The target is DNA polymerase V from Prevotellaceae, possibly just one domain of it. Its binding site combines hydrophobic side chains with an acidic loop and the strand that follows. The binder is a nanobody, and both chains are numbered sequentially, without an antibody numbering scheme.

Target sequence: MQIIQGNFTKRLKLPIAEGLKAGFPSPADGYMHETLDFNHDLIRNPEATFYGKVAGDSMVEAGICSGDIAVIDRSIEPRHGDVVVGYINEEFTIKYLDLSHRDEGYIELRPANPNFQPIRIDENDAFEVWGVVVWTIKNWRRY

Starting nanobody: QVQLVESGGGLVQPGRSLRLSCAASGYTISGRTMAWYRQAPGKQRELVASIFNFGVALYADSVKGRFTISRDNGKNTVYLQMNSLKPEDTAVYYCNVLIDNYWGQGTQVTVSS

The two are predicted to dock like this:
């Protein structure tokens, strides 16, 4: 997984259309009076936020596919059920964080793909949560 | 220069408590998984407890319910609260940074009548 520090300082307000439907078009001109600035409105802690290029298929059933861009916030305290970037076995991995077994002496990194097995983490494992995934960006058109 | 300095060891009677501290210098423990190990005479060093960078702790079976690992990132320090001490807990206790494999010099804990 390739990680790149983001630069979120530039202001770019773009129109947002509320209520888009997968079907016949809605009247778009009534929705173009509002704006969204990704860096300002969606990035809560720019100094701690990074891009990660997703590689592999372990999260496909969560809608996270190889080639997608993960937006990762390192300032967020991870919670059970978060999608995290974990560091284990000298590699970054993207998975669900499962804390439900901590009283049994382990935690898990859970895939969203039945072809992959959870990674069980006990007290002997060198594991860190590197950051929490807050957004994903999917490129539908290749250039 | 990375230094991990353990303190708080000593001689105590069975059933008593001790609190160990591990102060780090030249290294920031925030964002790192930290651990306590122990080594009894003639035995291999064994993991006692680990605390992940996000505060969740895991324990060896032999100390569950009696020991609590904690961290204070503002003081750059890791703690081990040891309650209901047993003679079997007698060892040199070491602080460790799991991923970067830095070690302290150890502090002696002796549990004896």
């Amino acid at each position: 997984m390739q990680i790149i520090q983001g630069n979120f300082t530039k202001r770019l307000k773009l129109p947002i259309a509320e209520g888009l439907k997968a079907g016949f078009p809605s009247p778009a001109d009534g929705y173009m009076h509002e704006t969204l600035d990704f860096n300002h409105d969606l990035i809560r802690n720019p100094e701690a936020t990074f891009y990660g290029k997703v590689a592999g298929d372990s999260m496909v059933e969560a809608g996270i596919c190889s080639g997608d861009i993960a937006v990762i916030d390192r300032s967020i305290e991870p919670r059970h059920g978060d999608v995290v970037v974990g560091y284990i076995n000298e590699e970054f991995t993207i998975k669900y964080l499962d804390l439900s077994h901590r009283d049994e002496g382990y935690i898990e990194l859970r895939p969203a793909n039945p072809n992959f097995q959870p990674i069980r983490i006990d007290e002997n494992d060198a594991f860190e949560v590197w950051g929490v995934v807050v957004w994903t960006i999917k490129n539908w058109r290749r250039y | 220069q990375v230094q991990l300095v353990e303190s708080g060891g000593g001689l105590v009677q069975p059933g008593r408590s001790l609190r160990l501290s591990c102060a780090a210098s030249g290294y920031t423990i925030s964002g790192r998984t930290m651990a306590w190990y122990r080594q009894a005479p003639g035995k291999q060093r064994e993991l006692v407890a680990s605390i992940f960078n996000f505060g969740v702790a895991l324990y060896a079976d032999s100390v569950k319910g009696r020991f609590t690992i904690s961290r204070d990132n503002g003081k750059n320090t890791v703690y081990l609260q040891m309650n209901s001490l047993k003679p079997e807990d007698t060892a040199v206790y070491y602080c460790n940074v799991l991923i970067d494999n830095y070690w302290g010099q150890g502090t002696q804990v002796t549990v004896s009548s």

Nothing here is measured: a model predicts every structure and every effect on binding. Each round edits the parent, the best design so far, and is compared with it.

## Round 1: positions 54 and 99

With F54->Q in CDR2 and I99->V in CDR3, predicted affinity is much lower, and no reliable complex emerges. In the parent, F54 rests against the target's hydrophobic P78, L97, F127 and V129, while I99 meets its Y87, A126 and E128. Polar glutamine probably suits that hydrophobic patch poorly, though the shorter valine may share the blame.

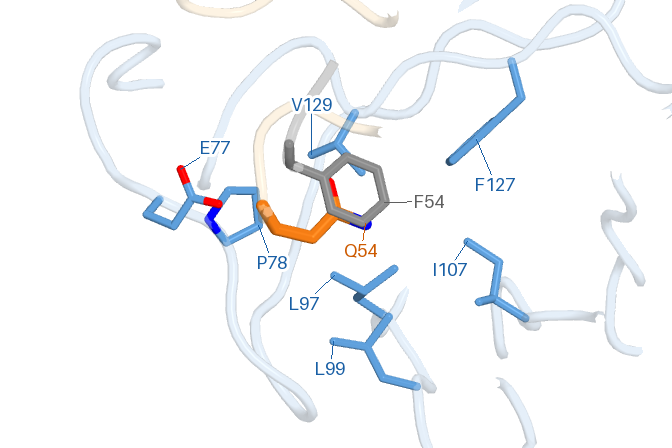
F54->Q near target P78, L97, F127 and V129, with the old side chain gray, the new one orange and target residues blue. These views use one predicted model apiece and draw its polar contacts as dashes; the discussion ignores those that don't recur across predictions.

## Round 2: positions 32 and 99

R32->N in CDR1, together with I99->F, is predicted to diminish binding sharply. The model cannot place this variant with confidence. Asparagine lacks the charge for R32's salt bridge to target E128, and phenylalanine may crowd the space I99 fills. Either could be responsible.

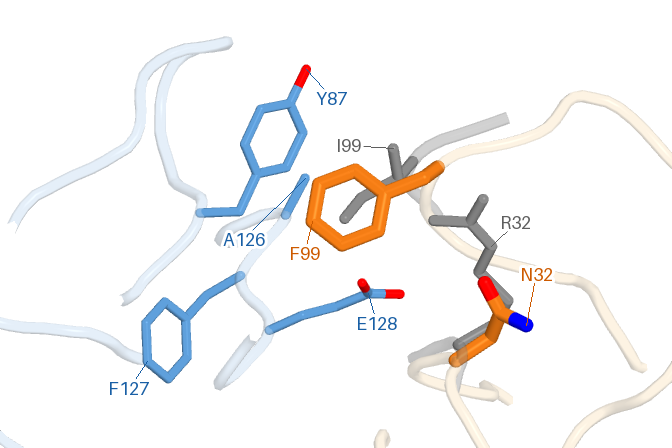
R32->N and I99->F beside target Y87, A126 and E128.

## Round 3: positions 31 and 54

G31->Y in CDR1 and F54->M leave predicted affinity about the same, so the parent stays. Tyrosine only grazes target E128, as glycine does. Methionine keeps just target P78 from phenylalanine's patch. The contacts do not explain why this costs so little, although methionine is still hydrophobic.

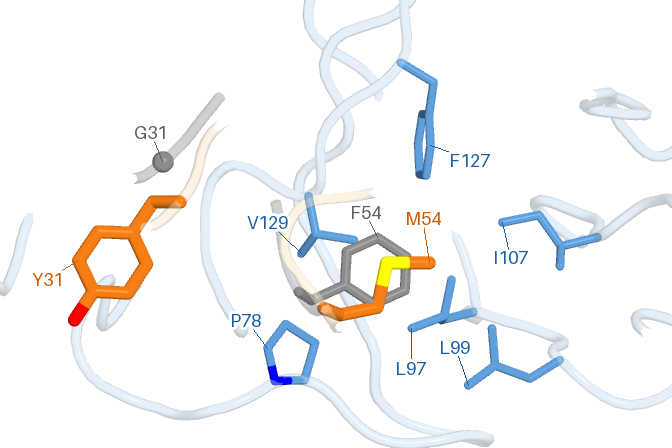
G31->Y and F54->M, with target P78, L97, F127 and V129.

## Round 4: positions 53 and 58

The CDR2 edits N53->H and L58->N give far lower predicted affinity and no dependable pose. The parent's N53 hydrogen-bonds to the backbone of target V129, and L58 lies against target G105, Y106, D122 and E123. Histidine may misalign that bond, or asparagine may replace leucine's nonpolar surface poorly.

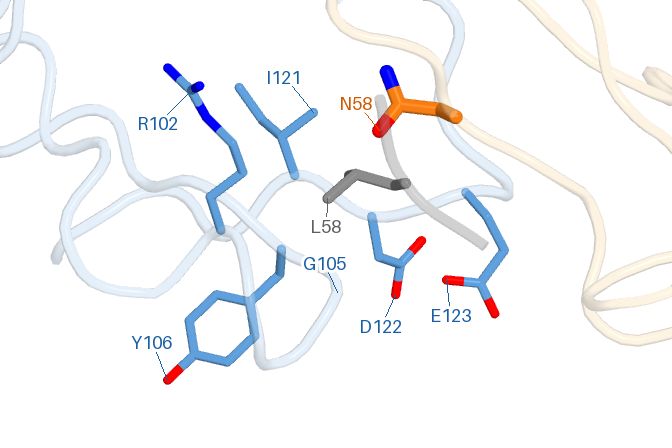
L58->N near target G105, Y106, D122 and E123.

## Round 5: position 52

On its own, F52->W in CDR2 is predicted to diminish binding greatly. F52 nestles among the target's I107, I121 and F127, whereas the tryptophan variant finds no convincing placement. Both side chains are aromatic, so the likely problem is size or shape: a hydrophobic pocket can still be overfilled.

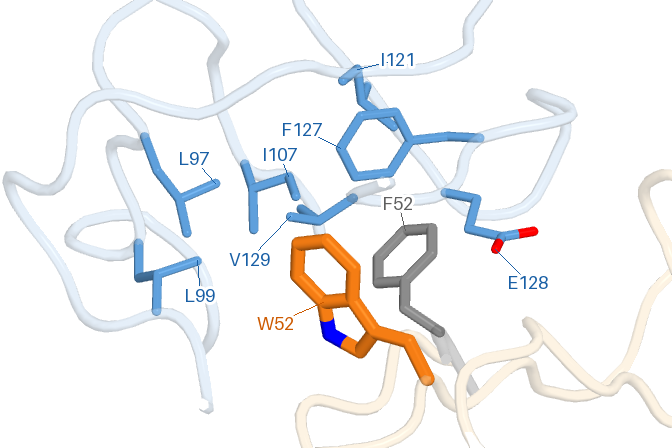
F52->W among target I107, I121 and F127.

## Round 6: positions 58 and 99

Predicted affinity is much lower after L58->Y and I99->L, and the binding geometry is uncertain. Tyrosine adds bulk where L58 meets target G105 and Y106. Leucine matches isoleucine's size but branches differently beside target Y87. Their effects cannot be separated.

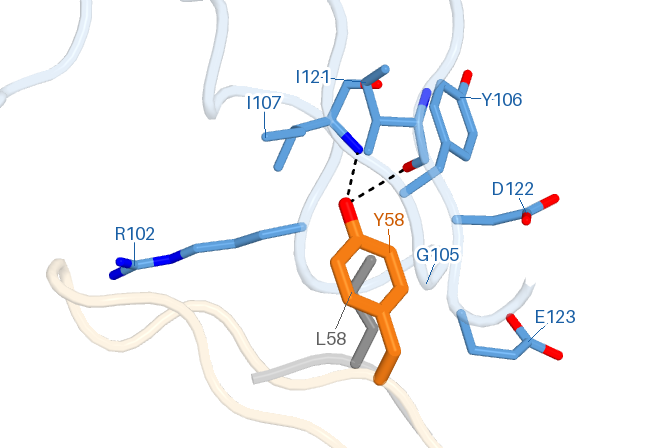
L58->Y beside target G105, Y106, D122 and E123.

## Round 7: position 32

R32->H leaves predicted binding essentially unchanged and is not kept. The salt bridge to target E128 gives way to a hydrogen bond and packing against the same residue, while binder N53 stops touching it. A full positive charge appears dispensable if the side chain still engages the glutamate.

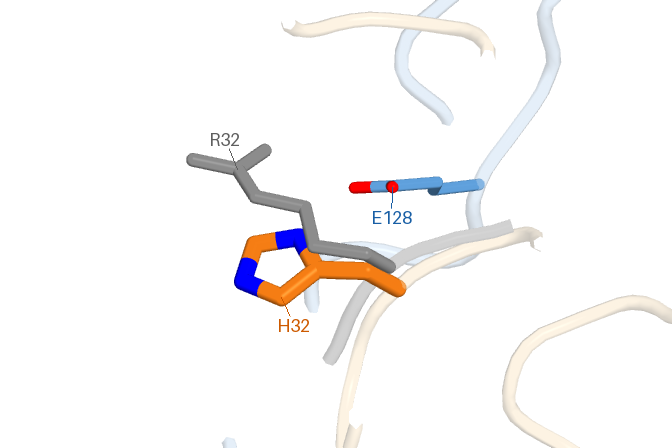
R32->H next to target E128.

## Round 8: position 98

With L98->V in CDR3, predicted affinity is higher. Leucine only brushes the target's E123, D125 and A126, whereas valine settles against A126. Its compact, branched shape may sit more comfortably against this loop. The variant becomes the parent.

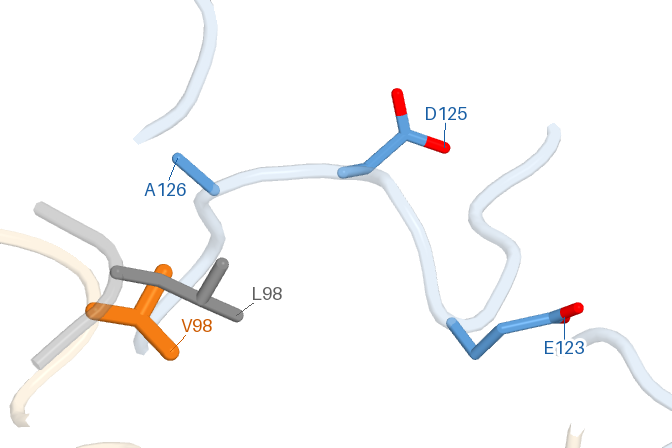
L98->V near target E123, D125 and A126.

## Round 9: positions 54 and 58

Combining F54->M with L58->H is predicted to diminish binding heavily, leaving no trustworthy pose. Methionine shrinks the side chain facing target P78 and F127, and histidine puts a polar ring where leucine meets target Y106. Since M54 is tolerated in round 3, suspicion falls on H58, though the backgrounds differ.

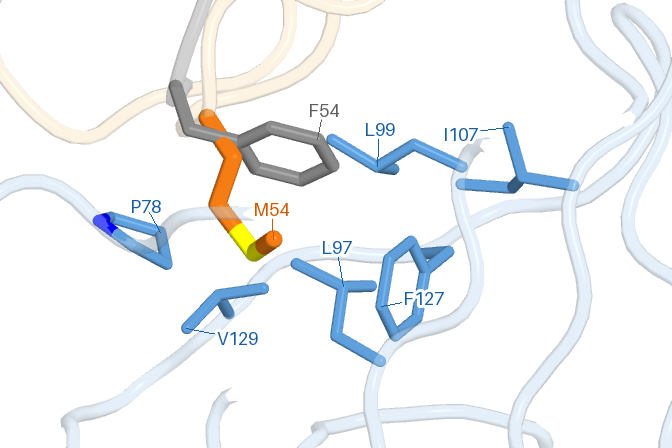
F54->M, laid onto the parent's pose, near target P78, L97, F127 and V129.

## Round 10: positions 58 and 59

For L58->I and Y59->M, both in CDR2, predicted affinity is far lower. Isoleucine retains leucine's contacts with target G105, Y106, D122 and E123, and methionine, like tyrosine, hardly reaches E123. The contacts offer no explanation, a reminder that touching the same residues does not guarantee the same fit.

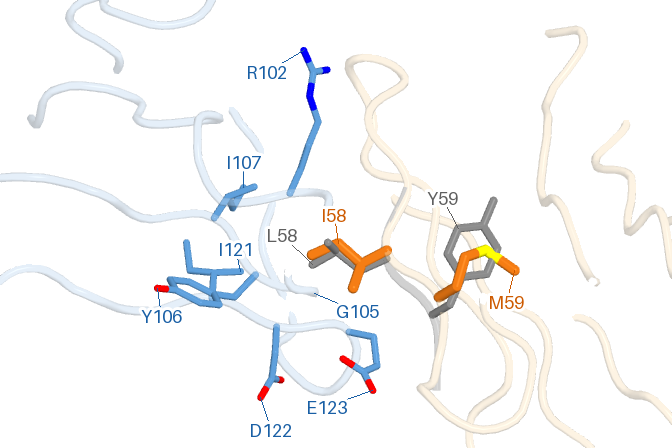
L58->I and Y59->M beside target G105, Y106, D122 and E123.

## Round 11: positions 33 and 52

T33->K in CDR1, paired with F52->W, gives much lower predicted affinity and no credible complex. The parent's T33 hydrogen-bonds to the backbone of target F127 and, through its own backbone, to E128. A long lysine could disturb this arrangement, but W52 alone is damaging in round 5, so lysine's effect remains unknown.

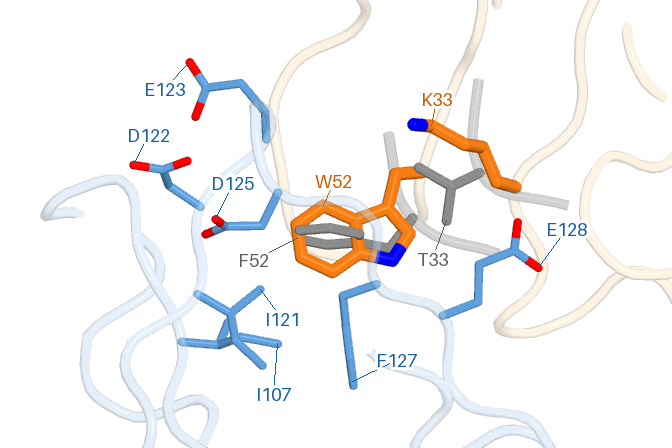
T33->K and F52->W near target I107, I121, F127 and E128.

## Round 12: positions 53 and 56

The CDR2 pair N53->E and V56->I is predicted to diminish binding steeply. No pose is well supported. Glutamate cannot donate a hydrogen bond to the backbone of target V129 and may repel target E128. Isoleucine also adds bulk where V56 meets target L99 and R102.

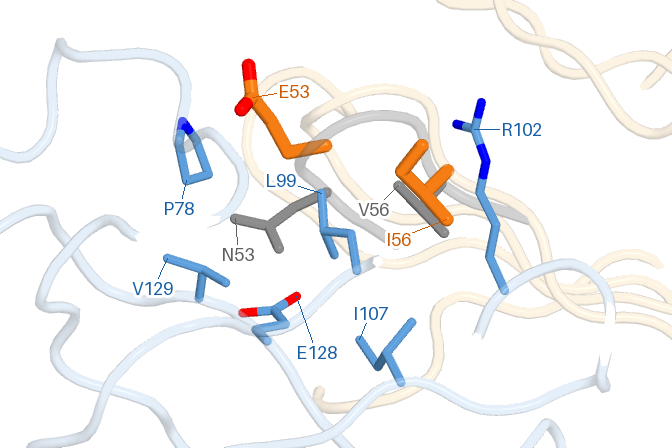
N53->E and V56->I, with target L99, R102, E128 and V129.

## Round 13: positions 30 and 98

S30->A in CDR1 and V98->K are together predicted to boost binding. Position 30 makes no lasting target contact before or after. Lysine keeps valine's packing against target A126 and adds hydrogen bonds to the backbone of E123 and N124, while its charge suits this acidic loop. K98 is the likelier contributor, though it is not tested alone. Both edits pass into the new parent.

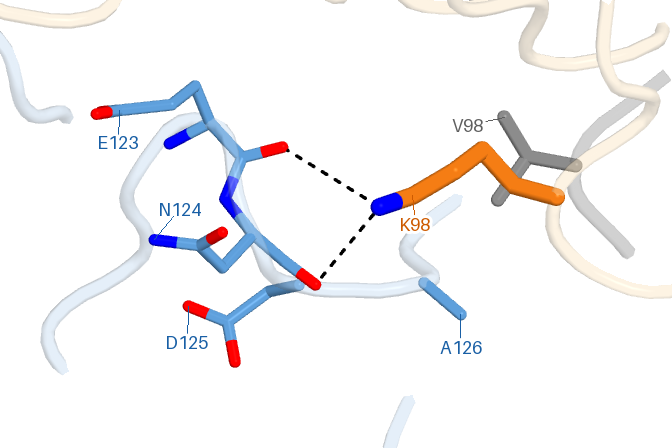
V98->K beside target E123, N124, D125 and A126.

## Round 14: position 53

After N53->R, predicted affinity is much lower. Arginine keeps a hydrogen bond to the backbone of target V129, reaches the backbone of R74 and I76, and touches P78 instead of E128. Elsewhere, binder R32 now sits near the like-charged target R74, and binder S50, F54 and V56 lose packing against target E123, F127 and L99, respectively. The new bonds seem to come at the expense of the overall fit.

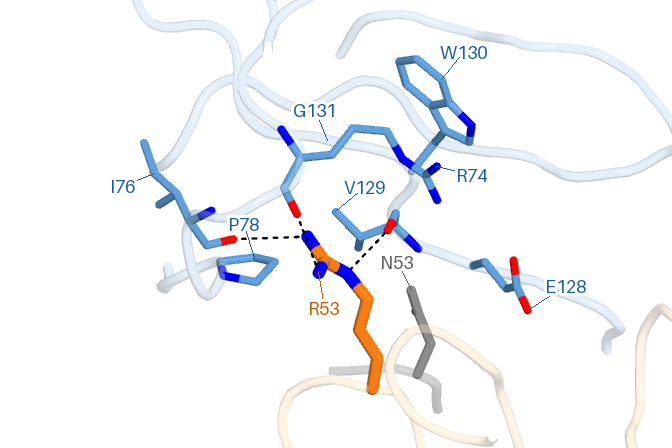
N53->R near target R74, I76, P78 and V129.

## Round 15: positions 56 and 98

V56->M with K98->I is predicted to diminish binding substantially. Methionine keeps target R102 but trades L99 for G105, Y106 and I107. Isoleucine touches target Y87 and A126 but cannot make lysine's hydrogen bonds. Binder L47 and S50 lose hold of target E123, and binder R32 approaches target R74. These changes apparently outweigh fresh packing by binder T33 and L58, though neither edit is isolated.

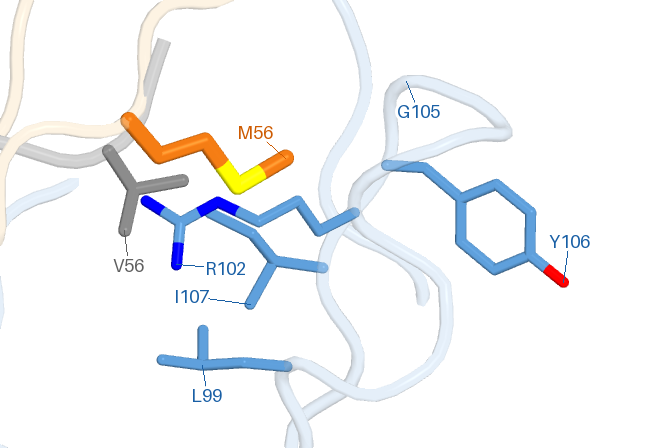
V56->M among target L99, R102, G105, Y106 and I107.

## Round 16: position 54

With F54->R, predicted affinity is far lower, and the model finds no firm pose. Arginine brings a charge to the patch of target P78, L97, F127 and V129 that phenylalanine covers. Together with the glutamine and methionine variants, this suggests a need for a nonpolar side chain, though not necessarily a ring.

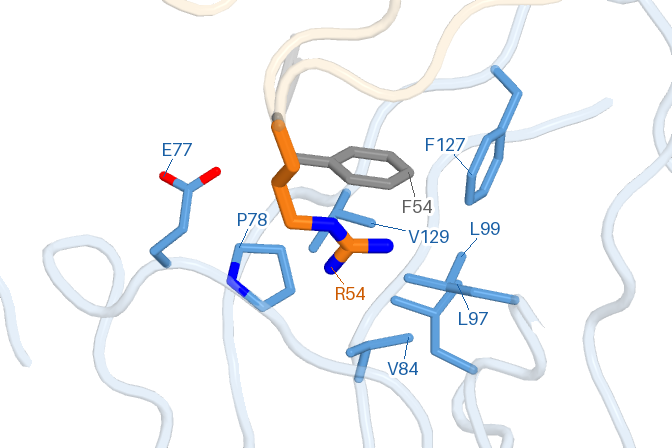
F54->R, laid onto the parent's pose, near target P78, L97, F127 and V129.

## What the predictions favor

The best design comes from round 13 and differs from the start by S30->A and L98->K. Its modelled interface is confident, and its predicted affinity is much higher than the starting nanobody's.

Final nanobody: QVQLVESGGGLVQPGRSLRLSCAASGYTIAGRTMAWYRQAPGKQRELVASIFNFGVALYADSVKGRFTISRDNGKNTVYLQMNSLKPEDTAVYYCNVKIDNYWGQGTQVTVSS

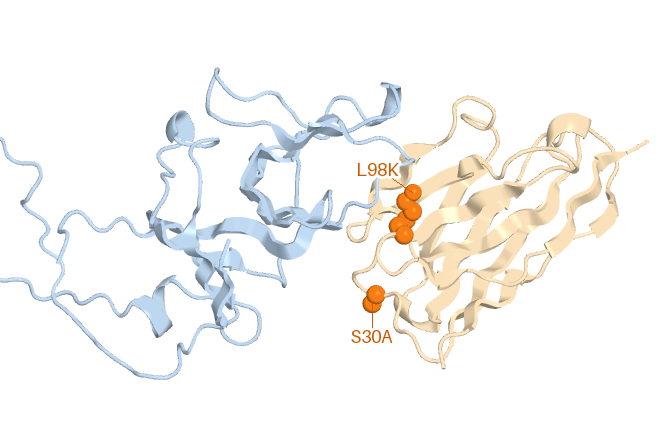
The final complex, with the target pale blue, the binder pale orange and side chains that differ from the start as orange spheres.

The predictions favor a hydrophobic center in CDR2: F52 against target I107, I121 and F127, and a nonpolar residue at binder position 54 over target P78. Binder V56, L58 and I99 are best retained, although their replacements are only tested alongside other edits.

Around that center, the favored side chains make hydrogen bonds: binder T33, S50 and N53 to the backbone of target F127, E123 and V129, respectively, and arginine or histidine at position 32 to target E128. Position 98 offers room for improvement, with valine preferred to leucine, and lysine, alongside A30, doing best against the acidic loop.

The edits to avoid are tryptophan at 52, arginine at 53 or 54, and probably other polar residues at 54. Extra contacts that displace the existing fit are also disfavored.